# Side-chain changes in a minibinder against a ribbon-helix-helix protein

The target was a ribbon-helix-helix domain-containing protein from Sphingomonadaceae. Its site combined a strand surface with neighbouring helices and loops, and faced the first two helices of a 71-residue minibinder. Every structure and outcome here was predicted by computer, with nothing measured in a lab.

Target sequence: MSPAITRAPSRSWTSNSLAARSSSSWPRCSIPNDPSVTAGGGITAPAGGFHGPVKRSITIAGHQTSISLEPIFWQALEAAAKRLALPLSALVAEIDAIRILADNPPNLASALRSWLFSADA

Starting binder: SEERHRRRLDRVTAKIEAKMDEIRKKYGGKPDKMKKYDELSREFDRLWEEAEQGGPLRGLYLVLDDLNNFD

Structure prediction before any mutation:
């Protein structure tokens, strides 16, 4: 199987639904996950390709909430929680508490993405 | 199509999540309101799982309506 010809959108661009399901060489078959897809201009897809949001439920201060983030952000958030020796829900709760103090707080998913970007600076 | 269904699911999910975020900010210290919030959150999760597996979106739109009229 050739790597990621689904151009992560490729001709094949209904491939966005592929990102929501594990799938492969054309939908009935598998395409190996090639993190290194090059479009000839030096701009490449992120490792693991582009994917839509994944919903997870996380309890904050005793109340369940729902957060939808793309897998690359979930992976980064889990890695950050590990580095900080915190449960994932505790890290999220701390970021939530900080974002609420802003004058015009962004939603929680937006705050998490921004925090992750700045934390790796 | 599956793609259209997924786009609609993602869209209504984002709206519900935004409303739940607003309610937690506004009512987070009010136990009676948060009891109602918790009931809607559980119903959202159940209906979301059904829709993600290909079920109808109607229940999710009803949850969104309830959240829009939360007061």
């Amino acid at each position: 199987m050739s790597p990621a010809i689904t151009r992560a959108p490729s001709r094949s661009w209904t491939s966005n639904s592929l990102a929501a399901r594990s799938s492969s060489s054309w939908p009935r078959c598998s395409i190996p996950n090639d993190p290194s897809v090059t479009a000839g201009g030096g701009i490449t897809a992120p490792a693991g390709g582009f994917h839509g949001p994944v919903k997870r439920s996380i309890t904050i201060a005793g109340h369940q909430t729902s957060i939808s983030l793309e897998p690359i952000f979930w992976q980064a958030l889990e890695a950050a929680a590990k580095r900080l020796a915190l449960p994932l829900s505790a890290l999220v709760a701390e970021i939530d508490a900080i974002r609420i103090l802003a004058d015009n707080p962004p939603n929680l998913a937006s705050a998490l993405r921004s925090w992750l970007f700045s934390a790796d600076a | 199509s599956e793609e259209r269904h997924r786009r609609r699911l993602d869209r209504v999910t984002a709206k519900i999540e935004a409303k739940m975020d607003e309610i937690r900010k506004k009512y987070g210290g009010k136990p009676d309101k948060m009891k109602k919030y918790d009931e809607l959150s559980r119903e959202f999760d159940r209906l979301w799982e059904e829709a993600e597996q290909g079920g109808p979106l109607r229940g999710l739109y009803l949850v969104l309506d309830d959240l829009n009229n939360f007061d």

Each mutant was made from, and compared with, the best design up to that point, called the current lead.

## Contacts along helices 1 and 2

W48D replaced a helix 2 tryptophan that rested against target K55. Judged against the starting design, it made little difference to predicted binding, and W48 stayed. D48 had no stable partner and the binder sat differently, so the tie said little about the original contact.

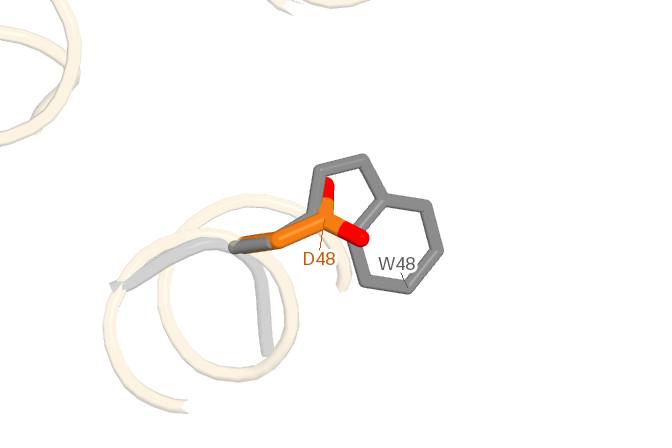
W48D, with the old binder overlaid on the new pose and no target residue in range; close-ups show the old side chain gray, the new one orange and any target residues blue. The close-ups each come from a single predicted structure, whose polar contacts are dashed; the description keeps to bonds found in a majority of the models.

E17Q altered a helix 1 glutamate that lay along target S66, I67 and S68, hydrogen bonding to both serines and the S68 backbone. Following this substitution, the target was predicted to be bound less well. Q17 kept none of these contacts and the pose changed. Glutamine is nearly the same size, which suggested that the serines favored a charged acceptor.

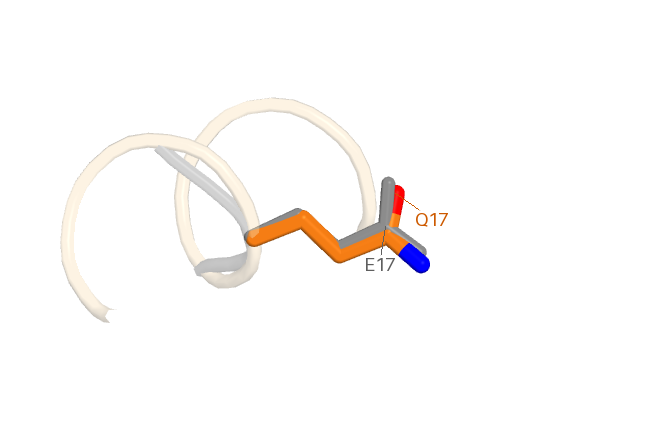
E17Q, with the old binder overlaid on the new pose and no target residue in range.

R24Q removed an arginine that packed against target T65 and formed a salt bridge with target D96, close to the like-charged target R99. The mutant's predicted affinity fell below the current lead's. Q24 found no steady contact in a different pose, so the salt bridge may have helped position the binder.

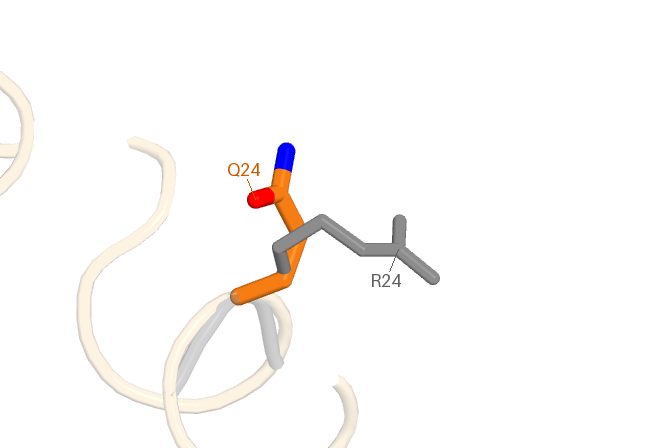
R24Q, with the old binder superimposed on the new pose and no target residue nearby.

D45W replaced an aspartate that paired with target K55 and hydrogen bonded to target S57 and Q64. Against the current lead, it diminished predicted binding. The binder lay differently, with W45 disengaged. A bulky, neutral ring presumably could not reproduce that polar network.

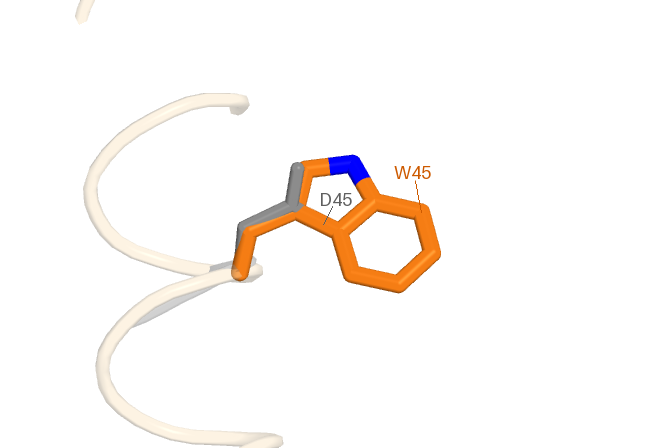
D45W, with the old binder overlaid on the new pose and no target residue close enough to draw.

D38E lengthened an aspartate that hydrogen bonded to target H63. With this change, modelled binding was far worse. E38 bonded to the target Q64 backbone instead and the pose shifted, separating binder R24 from target D96 and binder K25 from target I100. Since the charge was unchanged, the extra reach was the likely problem.

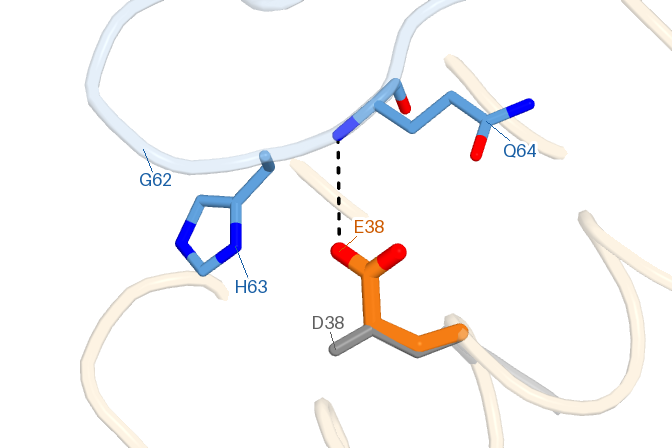
D38E with target G62, H63 and Q64, the old binder overlaid on the new pose.

## The edges of the helix 1 face

E3D shortened a glutamate near the binder's N-terminus that had no stable target contact. Predicted affinity rose above the current lead's, and E3D was carried forward. D3 also lacked a steady partner, although binder D21 now touched target N107, and binder K25 met target R99 and bonded to the target P105 backbone. The contacts at position 3 did not explain the gain.

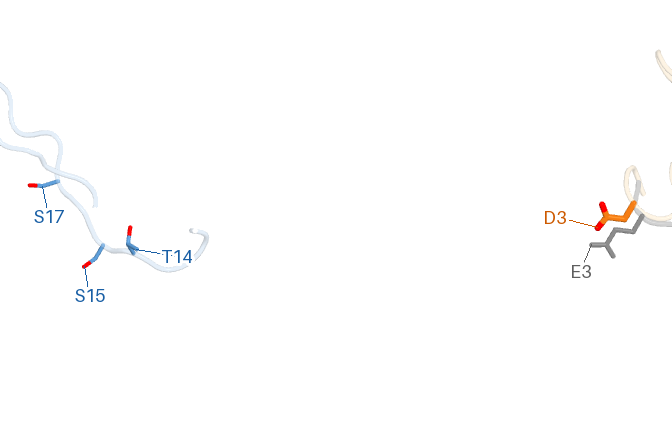
E3D with target T14, S15 and S17.

A18D put a carboxylate in place of an alanine that had no lasting contact with the target. Judged against the current lead, it improved predicted binding and was kept alongside E3D. D18 hydrogen bonded to target N107. That bond apparently outweighed the loss of binder R24's packing against target T65 and of hydrogen bonds from binder Y37 and S41 to target Q64.

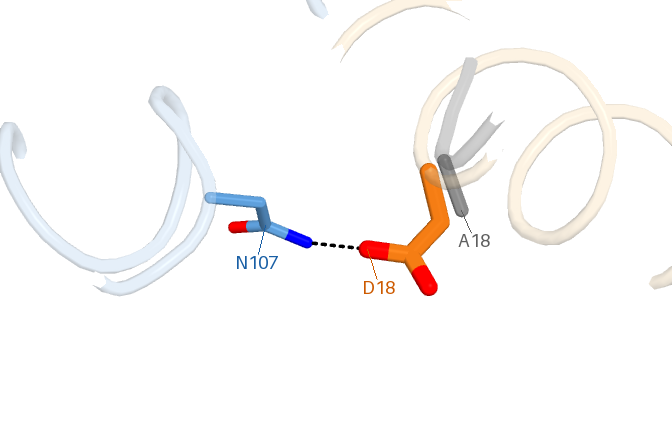
A18D with target N107.

T13L replaced a threonine that only grazed target K55 and S68. Following the substitution, the target was predicted to be bound far less well. L13 packed against both residues and some contacts formed elsewhere, but binder E17 lost its bond to target S66, and binder D21 its bond to the target L108 backbone. The larger side chain may have disturbed these polar contacts.

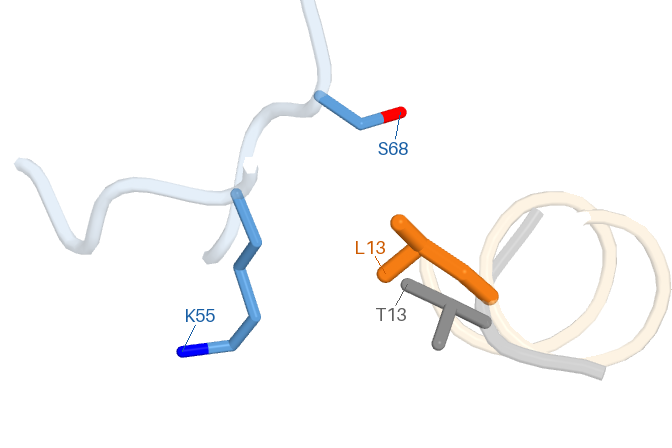
T13L with target K55 and S68.

## The patch around target P53 and K55

D10L changed an aspartate that lay against target P53. This mutant's computed affinity sank below the current lead's. L10 only brushed the proline, and binder D21 and K25 lost bonds to the target backbone despite added packing at target T65. Leucine's shape may have fitted poorly enough to nudge the helix.

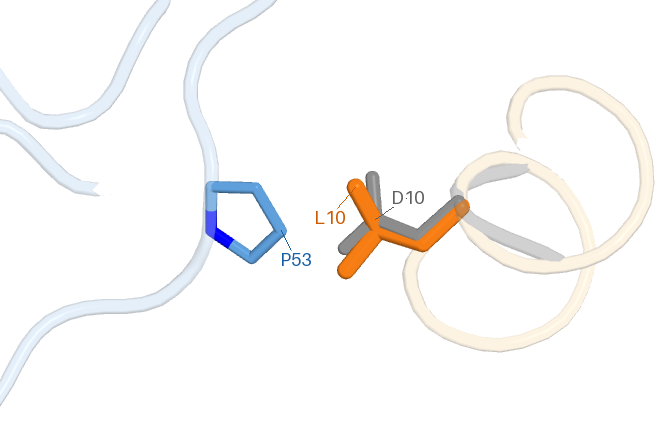
D10L with target P53, the old binder overlaid on the new pose.

W48K exchanged the tryptophan resting on target K55 for lysine. Relative to the current lead, it weakened predicted binding. K48 had no steady contact and the pose changed. Repulsion from target K55 could explain why lysine fared worse than aspartate had, though the two were tested on different leads.

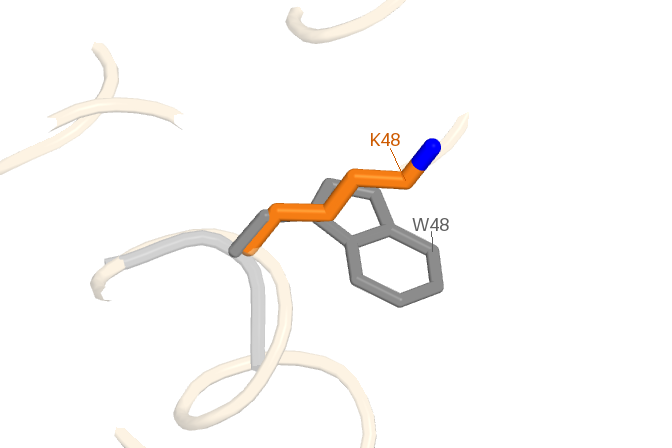
W48K, with the old binder superimposed on the new pose and no target residue in range.

## The acidic side chains of helix 1

D21E extended an aspartate that sat near target D96, paired with target R99, touched target N107 and bonded to the target L108 backbone. With glutamate there, the target was expected to be bound more weakly. E21 kept the backbone bond and packed against target L108, but lost the salt bridge and the N107 contact. The shorter side chain probably fitted this corner better.

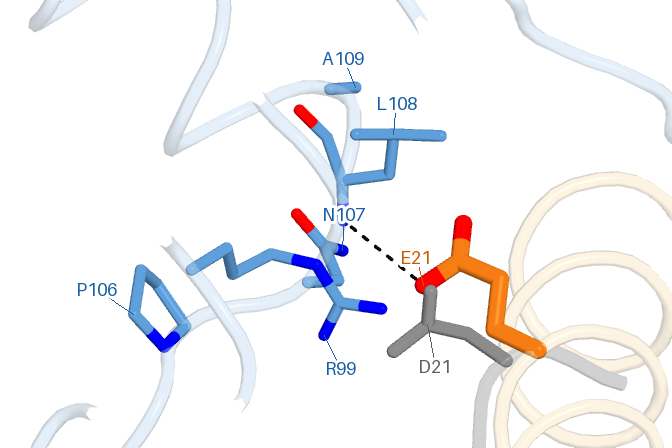
D21E with target R99, P106, N107, L108 and A109.

E17W placed tryptophan where glutamate engaged target S66, I67 and S68. Predicted affinity dropped far below the current lead's. The binder adopted another pose, with no stable contact from W17. The ring probably could neither fit against the strand nor replace the carboxylate's hydrogen bonds.

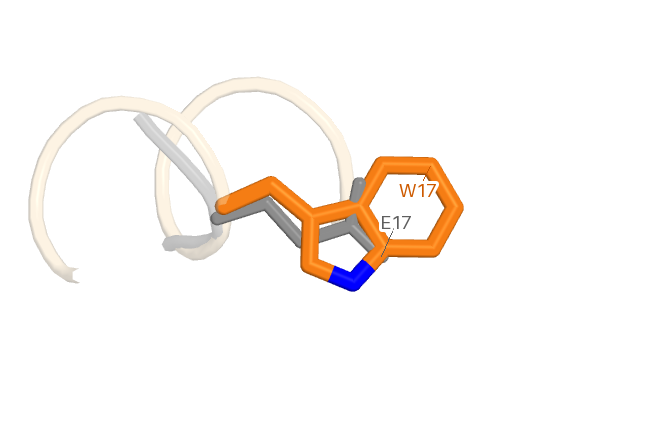
E17W, with the old binder overlaid on the new pose and no target residue nearby.

D18T replaced the aspartate bonded to target N107. Compared with the current lead, it reduced modelled binding. T18 scarcely reached the asparagine, although binder Y37 and S41 regained their bonds to target Q64. This supported the inference that the N107 bond accounted for the benefit of A18D.

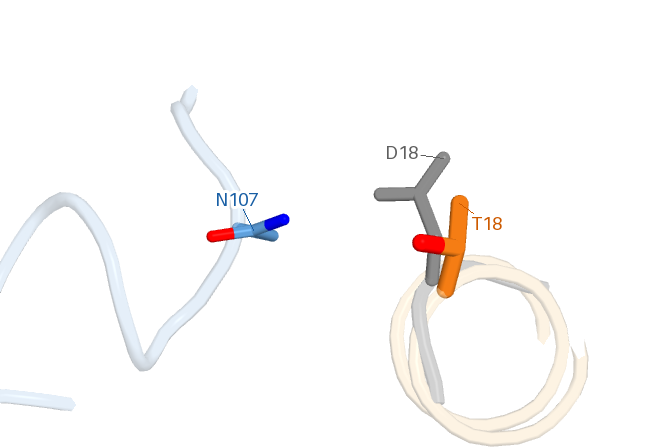
D18T with target N107.

D10V substituted valine for the aspartate against target P53. Afterwards, the target was predicted to be bound about as well as by the current lead, which kept D10. V10 preserved the proline contact. Taken with D10L, this suggested that fit mattered more than charge here.

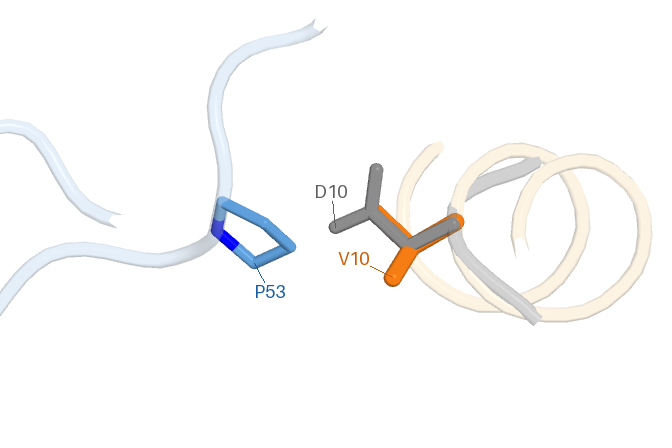
D10V with target P53.

E17K reversed the charge of the glutamate bonded to target S66 and S68. The mutant's computed affinity fell far below the current lead's. K17 held no steady contact and the binder lay differently. Like glutamine and tryptophan, lysine lacked the carboxylate that these serines appeared to favor.

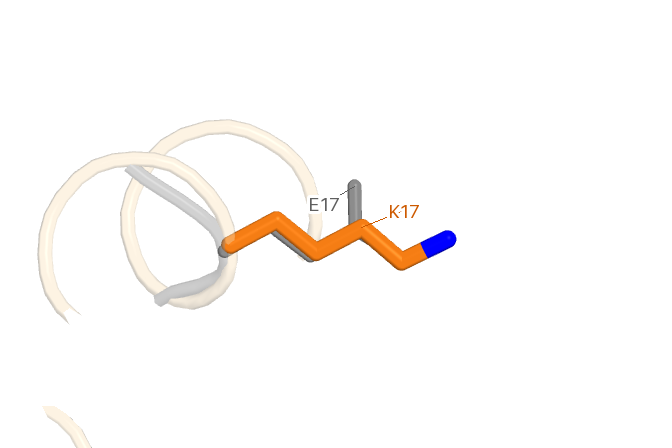
E17K, with the old binder superimposed on the new pose and no target residue in range.

## The basic end of helix 1, and helix 3

K25A trimmed a lysine that packed against target P105 and the like-charged target R99, and bonded to the P105 backbone. Judged against the current lead, it strengthened predicted binding and joined E3D and A18D. A25 packed against target I100. Binder D21 traded its salt bridge with target R99 for a hydrogen bond through its own backbone, touched target L108 and no longer sat close to target D96. Reduced repulsion and closer packing may both have contributed.

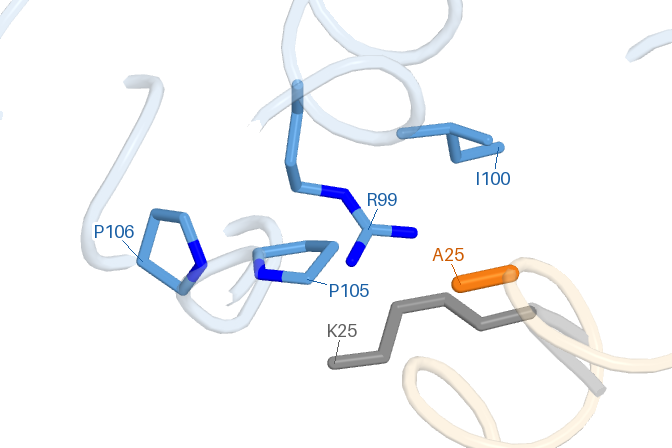
K25A with target R99, I100, P105 and P106.

R24T shortened the arginine that lay against target T65 and paired with target D96. Following this substitution, predicted binding was far worse. T24 made no lasting contact and the pose changed. As with glutamine, a shorter, neutral residue presumably could not stand in for the salt bridge.

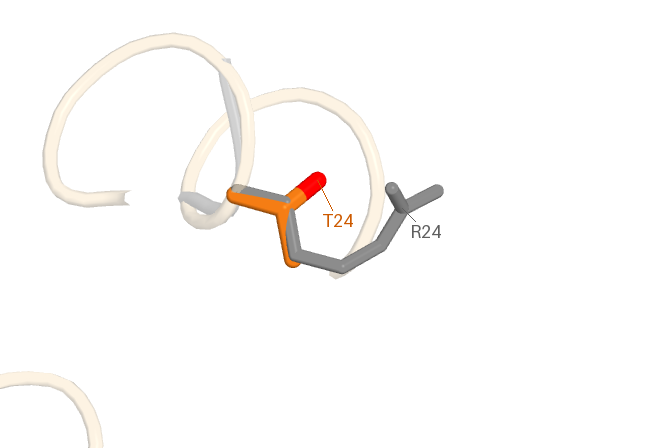
R24T, with the old binder overlaid on the new pose and no target residue nearby.

D66N neutralized an aspartate in binder helix 3 that had no stable target contact. Predicted affinity stayed about level with the current lead's, and the substitution was not kept. N66 had no partner either, consistent with a position outside the interface.

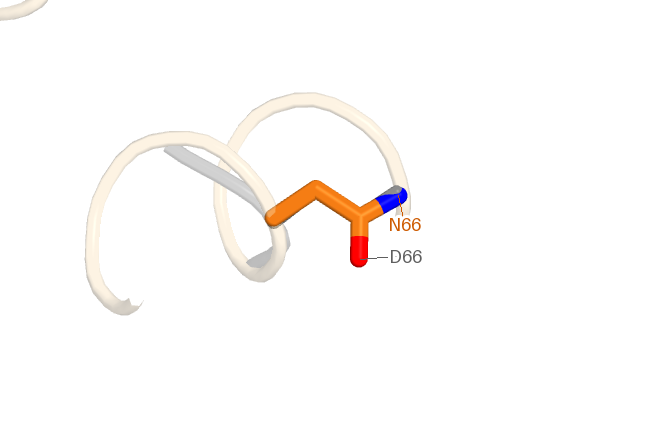
D66N, with no target residue close enough to draw.

## The interface as a whole

The best design carried E3D, A18D and K25A. Its predicted binding was far better than the starting design's, and its interface was modelled with confidence.

Final binder: SEDRHRRRLDRVTAKIEDKMDEIRAKYGGKPDKMKKYDELSREFDRLWEEAEQGGPLRGLYLVLDDLNNFD

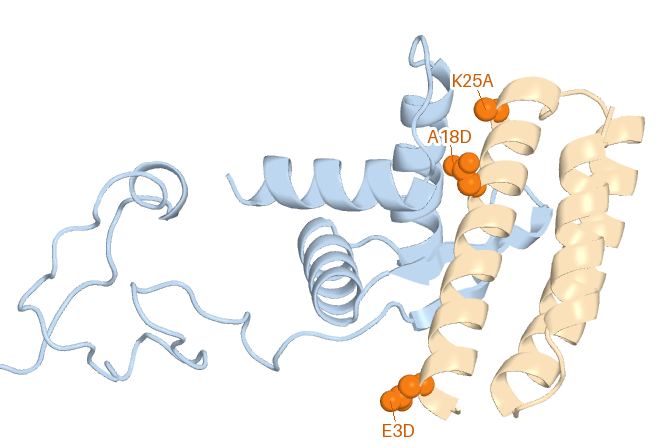
The final complex, with the target pale blue, the binder pale orange and the side chains changed by E3D, A18D and K25A as orange spheres.

On binder helix 1, the predictions favored glutamate at 17 for target S66 and S68, and arginine at 24 for target D96. Every replacement at either position changed the pose and lowered predicted binding. They also favored aspartates at 18 and 21 beside target N107 and L108, and alanine over lysine at 25 near target R99 and I100. Position 10 accepted aspartate or valine against target P53, while the preference for aspartate at 3 remained unexplained.

On binder helix 2, the predictions favored aspartate at 38 for target H63, and at 45 for target K55, S57 and Q64. Binder M34, Y37, S41 and F44 also lined the strands but were never varied, and the evidence for binder W48 was mixed. The changes to avoid were lengthening the acids at 21 and 38, leucine at 10 or 13, tryptophan in place of a hydrogen-bonding carboxylate, and lysine facing the target's own positive charges.